A helical minibinder against a Priestia RNA 2',3'-cyclic phosphodiesterase

The starting design was a three-helix minibinder that laid its first helix across the RNA 2',3'-cyclic phosphodiesterase of Priestia. All structures and outcomes described here were computed, with nothing measured in a laboratory.

Target sequence: MSSSHYFIGIKLPKEINEQVHAWVQKYKKELPFKKFVHEEDYHITLAFLGETTNEILALLIKQLEENSKNVSSFKLVTLETGVFGSASKPRVFWLGVHHEENLFQLEQVVRTNCEKSGKKLESRPYRPHITLAKRFNEGDKGIEEKFIKNNDLQSLSWDVVEYQLVKINPSRTPKYEVVQNFSLNRGEEL

Starting binder sequence: MTKEEIDFVYDWVEDYIEQLQFTDSQYDKIMKIVKEVIKEDLFDNNKEAMLRFLEKVLKEIKKEQ

Folding the sequences together gives this model.
């Protein structure tokens, strides 16, 4: 590609990545997918930018750096696994998170700044998730019901204190490259 | 196209689809087009041109919201 694709998202801490990865590896042979996300690539997407010029990126970075100061850090807690698609033809296998209002506020801030920089974003409701696997194995019977609303990975938690502008390098593994980090308002913990 | 190149195209499309939250109907339409483009080698093994075309298709199908 002569130009690069980007997204804005929240990477998981290393220890959460390791726990999620260990669980996925335990069940890998039962999961009917061709591609499993690399443990360093787990994330929650805030905004997909697609192909983006350096001019738009520079403007967006400036705006996000300034406006992230107004968003408080927050805790995320994992919930259950599920799929996009159907049990017989699952497209994406994901891990969900408990509803966290500050995550939706962050998504809104990111959306507003992306639109101000000239990007046209997806208009559908925001649905936060962590993708674990994708590309259904054609010919497989589908995914077992026990993996839909599965609670084995529930209650992993971490503080979200920053989020990232990420470049997509499709020919690499891991493929997601952090280009810029944005700090949230942590406030005084004491 | 080699198996590795075919896998690359499918992985790229799947990443794009996941990020934009297409419906099942939109997904099926997209994958049918991707299969045809690969099967017929419509871009004469020009991977960059193929991905640009597929991105335009994805954006157009997204507008069907």
């Amino acid at each position: 590609m002569s130009s690069s694709h980007y997204f804005i998202g929240i990477k998981l801490p290393k220890e959460i990545n390791e726990q999620v990865h260990a669980w996925v590896q335990k069940y890998k042979k039962e999961l009917p997918f061709k591609k499993f996300v690399h443990e360093e690539d787990y994330h929650i997407t805030l905004a997909f930018l697609g192909e983006t010029t350096n001019e738009i990126l520079a403007l967006l970075i400036k705006q996000l750096e300034e406006n992230s100061k107004n968003v408080s850090s927050f805790k995320l807690v994992t919930l259950e696994t599920g799929v996009f698609g159907s049990a017989s033809k699952p497209r994406v296998f994901w891990l969900g998170v408990h509803h966290e209002e500050n995550l939706f506020q962050l998504e809104q801030v990111v959306r507003t700044n992306c639109e101000k920089s000239g990007k046209k974003l997806e208009s559908r409701p925001y649905r936060p998730h962590i993708t674990l696997a994708k590309r259904f194995n054609e010919g497989d019977k589908g995914i077992e019901e026990k993996f839909i609303k599965n609670n084995d990975l529930q209650s992993l938690s971490w503080d979200v204190v920053e989020y990232q502008l990420v470049k997509i390098n499709p020919s690499r593994t891991p493929k997601y490259e952090v280009v810029q980090n944005f700090s949230l308002n942590r406030g005084e913990e004491l | 196209m080699t198996k590795e190149e075919i896998d690359f195209v499918y992985d790229w499309v799947e990443d794009y689809i996941e990020q934009l939250q297409f419906t099942d109907s939109q997904y099926d339409k997209i994958m049918k087009i991707v299969k045809e483009v690969i099967k017929e080698d419509l871009f004469d093994n020009n991977k960059e041109a193929m991905l640009r075309f597929l991105e335009k298709v994805l954006k157009e199908i997204k507008k069907e919201q």

The first helix presented acidic side chains to the target's K35, K134, R135 and K175, and nonpolar ones to its H5, F48 and P170. The following loop and second helix met target R91 and R124, while the third helix reached target H5 and E122. Each candidate carried one or more swaps in the binder and was compared with the template, the best design up to that point.

The first candidate was Q21N, in the loop after the first helix, where the glutamine had formed a backbone hydrogen bond with target R124. Predicted binding was unchanged. The shorter asparagine only brushed target R124 and R127, which suggested that the original bond mattered little in this setting. The swap was not kept.

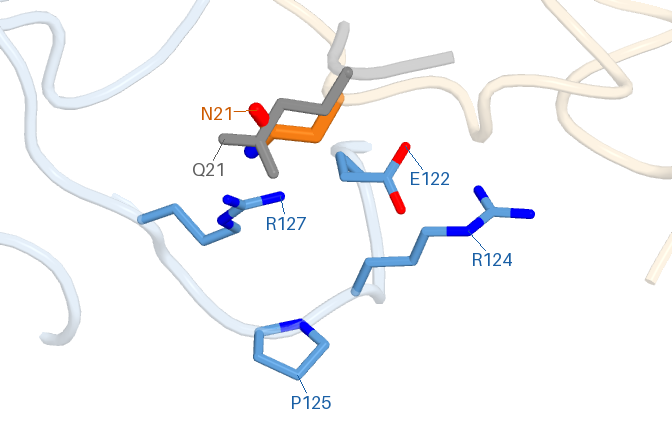
Q21N near target R124, P125 and R127, with the old side chain in gray, the new one in orange and target residues in blue. In every panel, a dashed line is a polar contact in that particular model; a bond that most other predictions lack is treated as absent in the text.

K62F replaced a third-helix lysine that lay against target E122 and formed a salt bridge with it. The predicted effect was neutral, and the template stayed. Phenylalanine kept the contact without the charge, so the bridge was apparently dispensable.

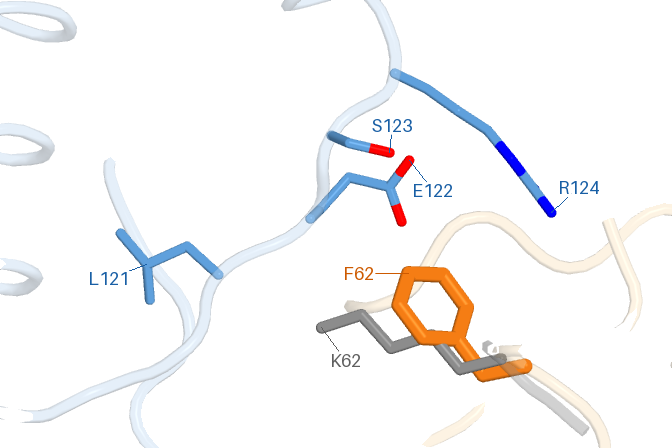
K62F beside target E122, S123 and R124.

Y10F removed the hydroxyl from a first-helix tyrosine resting on target R135. Predicted affinity was about the same, and the swap was set aside. Phenylalanine leaned on the same arginine, implying that the ring sufficed for this contact.

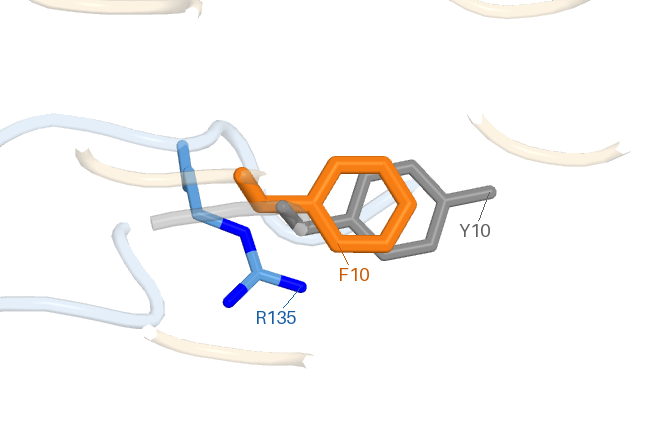
Y10F beside target R135.

D11K reversed the charge of a first-helix aspartate that formed salt bridges with target K35 and R135. This candidate was a poorer predicted binder and was dropped. It could not be placed reliably on the target, but repulsion was a likely cause, since a lysine had been introduced where the target was already positive.

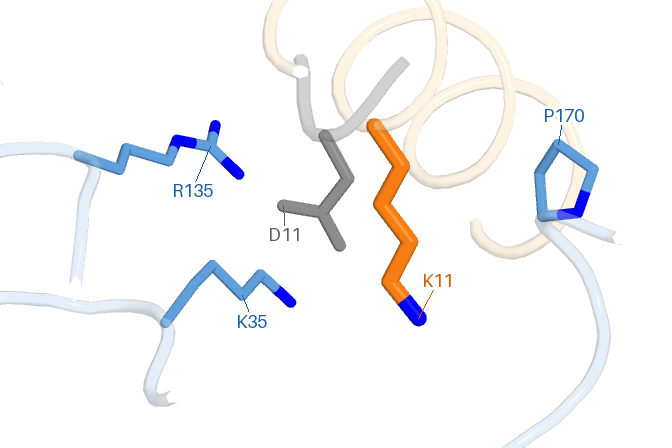
D11K with target K35, R135 and P170.

E4K/Y10F combined the same removal of a hydroxyl beside target R135 with a charge reversal at E4, a first-helix residue that had no lasting target contact. Predicted binding did not shift appreciably, so neither swap was retained. K4 remained clear of the target and F10 still met the arginine, although binder W12 lost touch with target H5. A charge reversal seemed tolerable away from the interface.

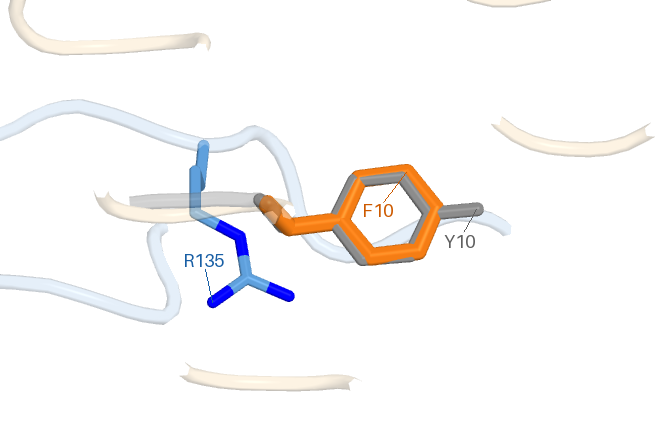
Y10F, from the E4K/Y10F candidate, beside target R135.

F8Y/F22Y added hydroxyls to two rings. F8, in the first helix, had touched target P170 and S171, and the loop residue F22 had made a backbone hydrogen bond with target R91. The candidate was an equivalent predicted binder and was not adopted. Y8 kept the proline contact and Y22 the backbone bond, while neither hydroxyl found a partner on the target.

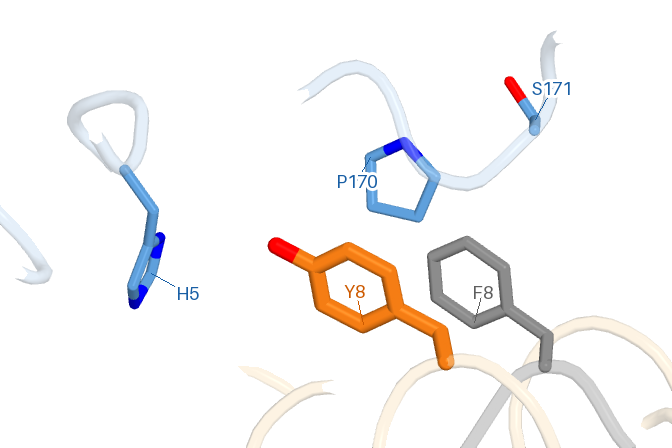
F8Y with target H5, P170 and S171.

E14D/E48M/Q65N altered three separate sites. E14 in the first helix had rested on target R135, E48 in the third had touched target M1, and the terminal Q65 had grazed target R124. Predicted affinity was higher, and this candidate became the template.

The shorter D14 lay against target K134 and R135 and formed a salt bridge with the latter. M48 met target E51, while N65 had no regular partner. Elsewhere, binder R52 paired with target E51 and binder W12 hydrogen-bonded to target H5, though the bonds from binder D7 to target R135 and from binder Q21 to target R124 disappeared. A better-placed carboxylate and the removal of an acid near target E51 were both plausible causes, but their shares could not be separated.

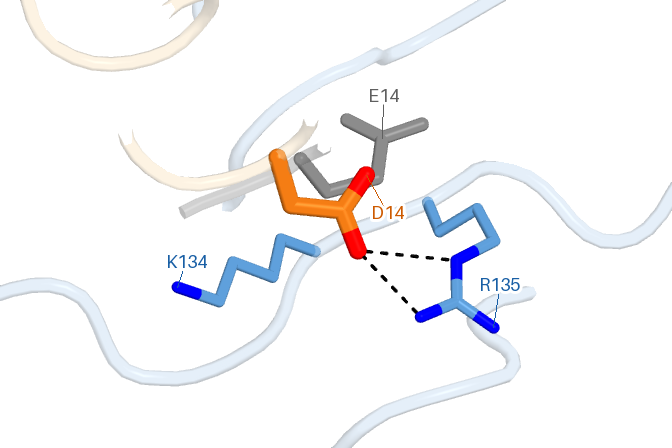
E14D beside target K134 and R135.

D15P/Q19I/K35Y came next. In the first helix, D15 had formed salt bridges with target K134 and K175, and Q19 had touched target T45 and F48 and made a backbone hydrogen bond with target R124. Binder K35, in the second helix, had been only just in reach of target E138. The predicted effect was negative, and the candidate was discarded.

P15 and I19 both settled against target F48, and Y35 made no persistent contact. Binder D14 gained a bridge to target K134, but binder D11 lost its bridge to target R135 and binder E18 its hydrogen bond to target H129. Proline, which cannot donate a backbone hydrogen bond, may have disturbed the helix, although the other swaps could also have contributed.

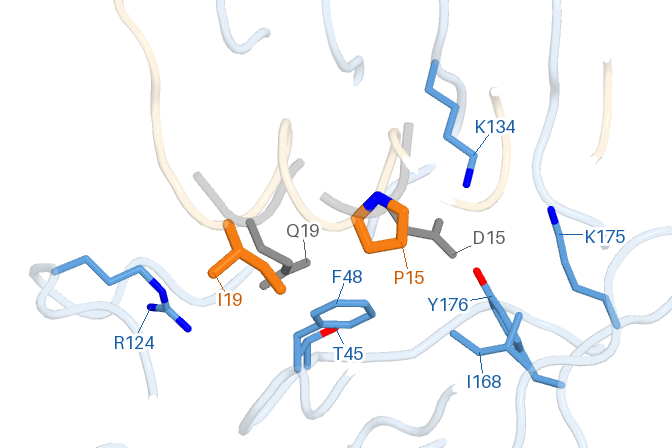
D15P and Q19I with target T45, F48, R124, K134 and K175.

Y27D/K62L exchanged a second-helix tyrosine lying against target R91 and a lysine that now sat close to the like charge of target R124. Predicted binding was reduced, leaving the template in place. D27 still touched the arginine but formed no salt bridge, and L62 only skimmed target E122 and R124. Losing the broad aromatic face may have been the cost, though neither swap was tested alone.

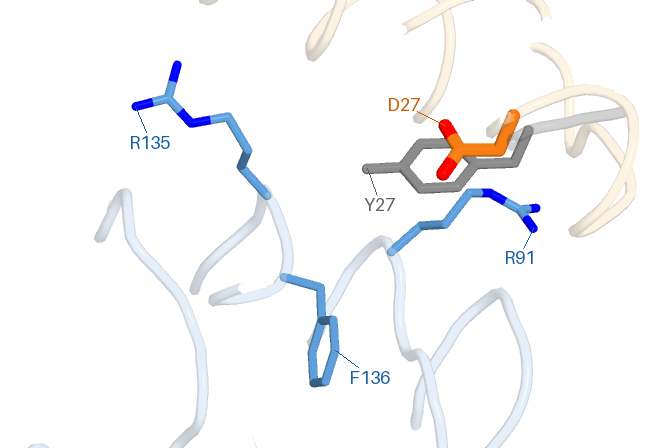
Y27D with target R91, R135 and F136.

M48L put a branched side chain in place of the methionine adjoining target E51. Predicted affinity held level, and methionine was retained. Leucine made only a glancing contact with the glutamate, suggesting that a close fit there contributed little.

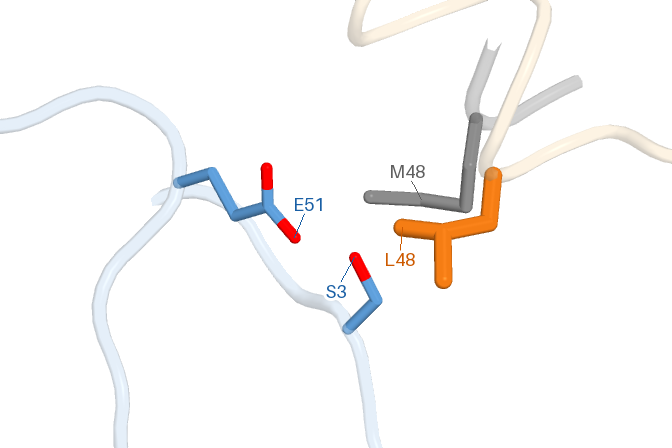
M48L near target S3 and E51.

E18H replaced a first-helix glutamate that lay against target V92 and T131 and hydrogen-bonded to target H129 and T131. The swap was expected to reduce affinity and was rejected. No dependable binding arrangement emerged. A bulkier, largely neutral ring probably could not reproduce the carboxylate's hydrogen bonds.

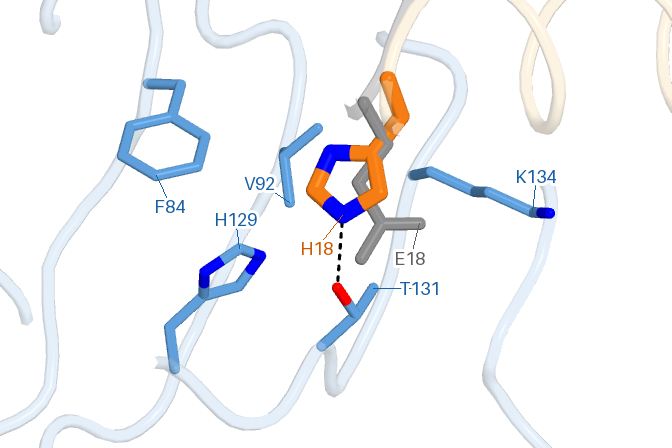
E18H among target V92, H129, T131 and K134.

D14M/F22K/Y27F changed the aspartate paired with target R135, the loop residue whose backbone bonded to target R91, and the tyrosine lying against that same R91. This candidate was a far poorer predicted binder and went no further. Its position on the target was too uncertain to interpret. Removing an acid and adding a lysine near target arginines could both have hurt, as could losing a ring that may have supported the loop.

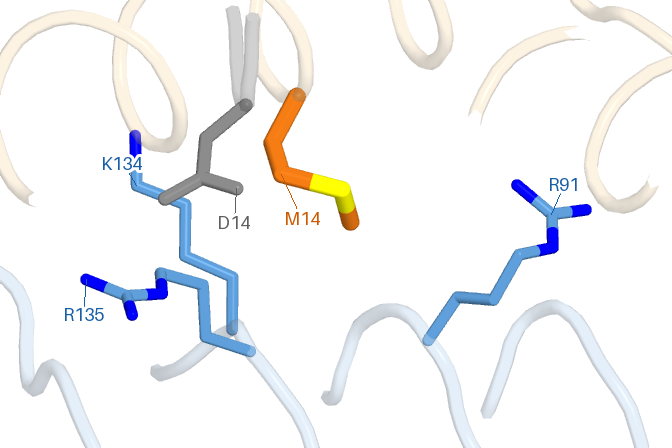
D14M with target R91, K134 and R135.

W12I shrank a first-helix tryptophan that rested on target H5 and hydrogen-bonded to it. Predicted affinity was much higher, and the candidate became the new template. Isoleucine fitted against target H5, I168 and P170. Its neighbour D11 gave up a bridge to target R135 but gained contacts with target P170 and K175, including a backbone hydrogen bond to the lysine. The compact side chain probably let the helix settle more closely onto this largely nonpolar patch, outweighing the lost bonds.

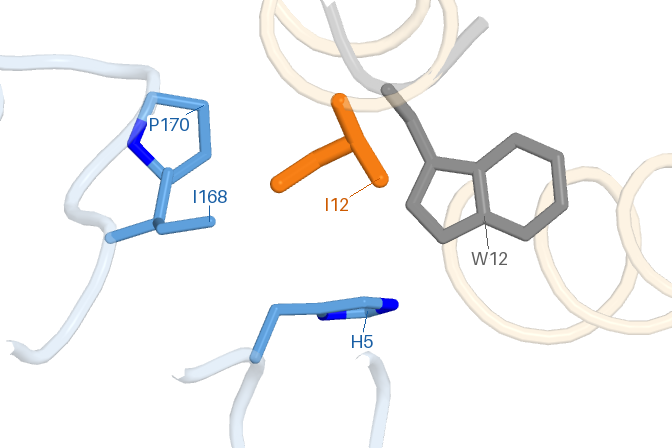
W12I with target H5, I168 and P170.

D11S/D14L/D28A removed three acids. D11 had formed a salt bridge with target K35, D14 with target R135, and D28, in the second helix, with target K89. Predicted affinity was lower, and the swaps were not carried forward. S11 hydrogen-bonded to target K175 and L14 still touched target R135, but A28 lost contact. Neutral contacts apparently did not make up for the combined loss of charge pairing.

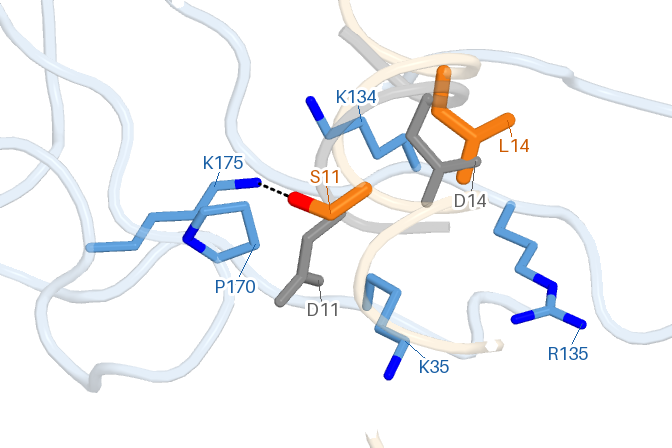
D11S and D14L with target K35, K134, R135, P170 and K175.

D11M/D24V/L51Y also altered D11, which touched target P170 and K175 besides pairing with target K35. D24, in the second helix, had formed a salt bridge with target R91, and L51, in the third, had lightly touched target H5. Predicted binding was greatly reduced, and the template stood.

M11 kept only the proline contact, and V24 had no stable partner. Y51 and binder Y16 both hydrogen-bonded to target H5, while binder I12 came away from target H5, I168 and P170. The new tyrosine may have crowded the isoleucine out, but the missing salt bridges offered an equally reasonable explanation.

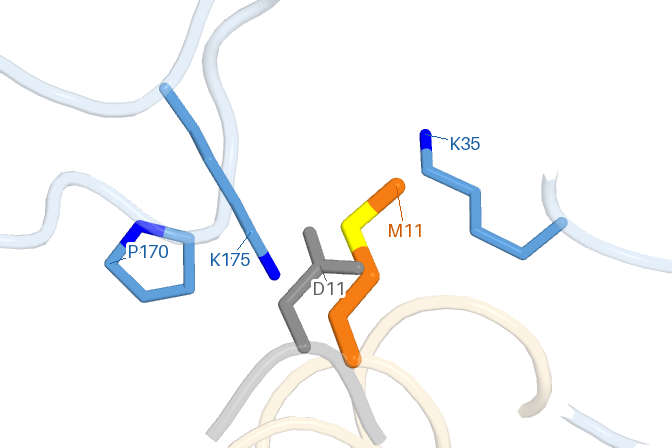
D11M with target K35, P170 and K175.

D15G/Q21N removed an aspartate that touched target F48, formed salt bridges with target K134 and K175 and hydrogen-bonded to target Y176. It also shortened the loop glutamine lying against target R124. The predicted effect was positive, and both swaps entered the template.

G15 made only faint contact with target F48. N21 lay against target R124 and R127 and hydrogen-bonded to R127 and the backbone of target P125. Binder D11 now formed a salt bridge with target K175, and binder F8 reached target H5 and I168, while binder D11 and I12 left target P170. Since Q21N had been neutral in the starting design, the gain may have come from the room glycine left, from a setting that now suited asparagine, or from both.

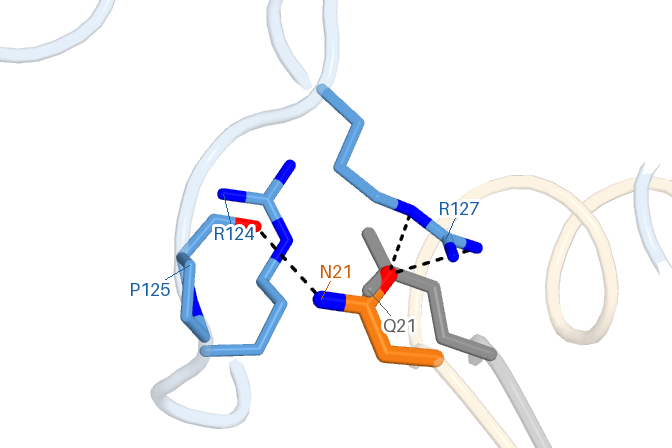
Q21N with target R124, P125 and R127.

This candidate was the best overall. Carrying W12I/E14D/D15G/Q21N/E48M/Q65N, it was a far better predicted binder than the starting design, and its interface was modelled with confidence.

Final binder sequence: MTKEEIDFVYDIVDGYIEQLNFTDSQYDKIMKIVKEVIKEDLFDNNKMAMLRFLEKVLKEIKKEN

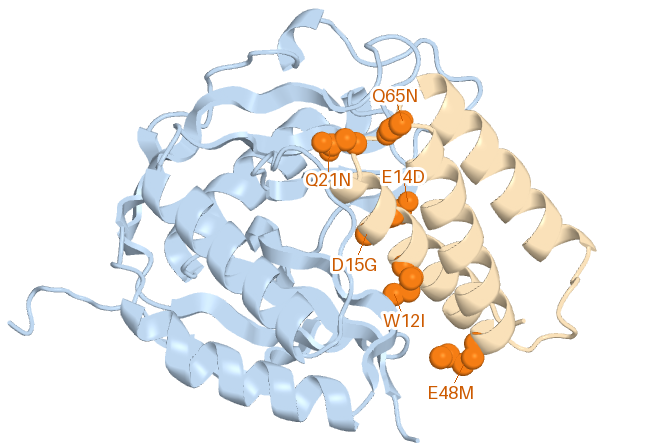
The final complex, with the target in pale blue, the binder in pale orange and side chains that differ from the start as orange spheres.

The predictions favored a first helix that combined a snug nonpolar fit with well-placed acids. The clearest preference was for isoleucine over tryptophan at binder position 12, which joined F8 and Y16 in covering the target's H5, F48, I168 and P170. They also favored keeping binder D11 near target R135 and K175, and binder E18 near target T131 and K134. Support for the binder's D14, D24, D28 and Y27, facing target R135, R91 and K89, came only from combined swaps, as did support for glycine at 15 with asparagine at 21 and for an uncharged residue at 48.

Binder positions 4, 8, 10, 22 and 62 tolerated at least one substitution with little predicted effect. The changes to avoid were lysine at 11, histidine at 18 and removal of several acids facing the basic surface, with proline at 15 and tyrosine at 51 also suspect. Yet the candidate that gave up the salt bridges of D15 was a better predicted binder, suggesting that charge pairs were valuable only where they suited the fit of the whole helix.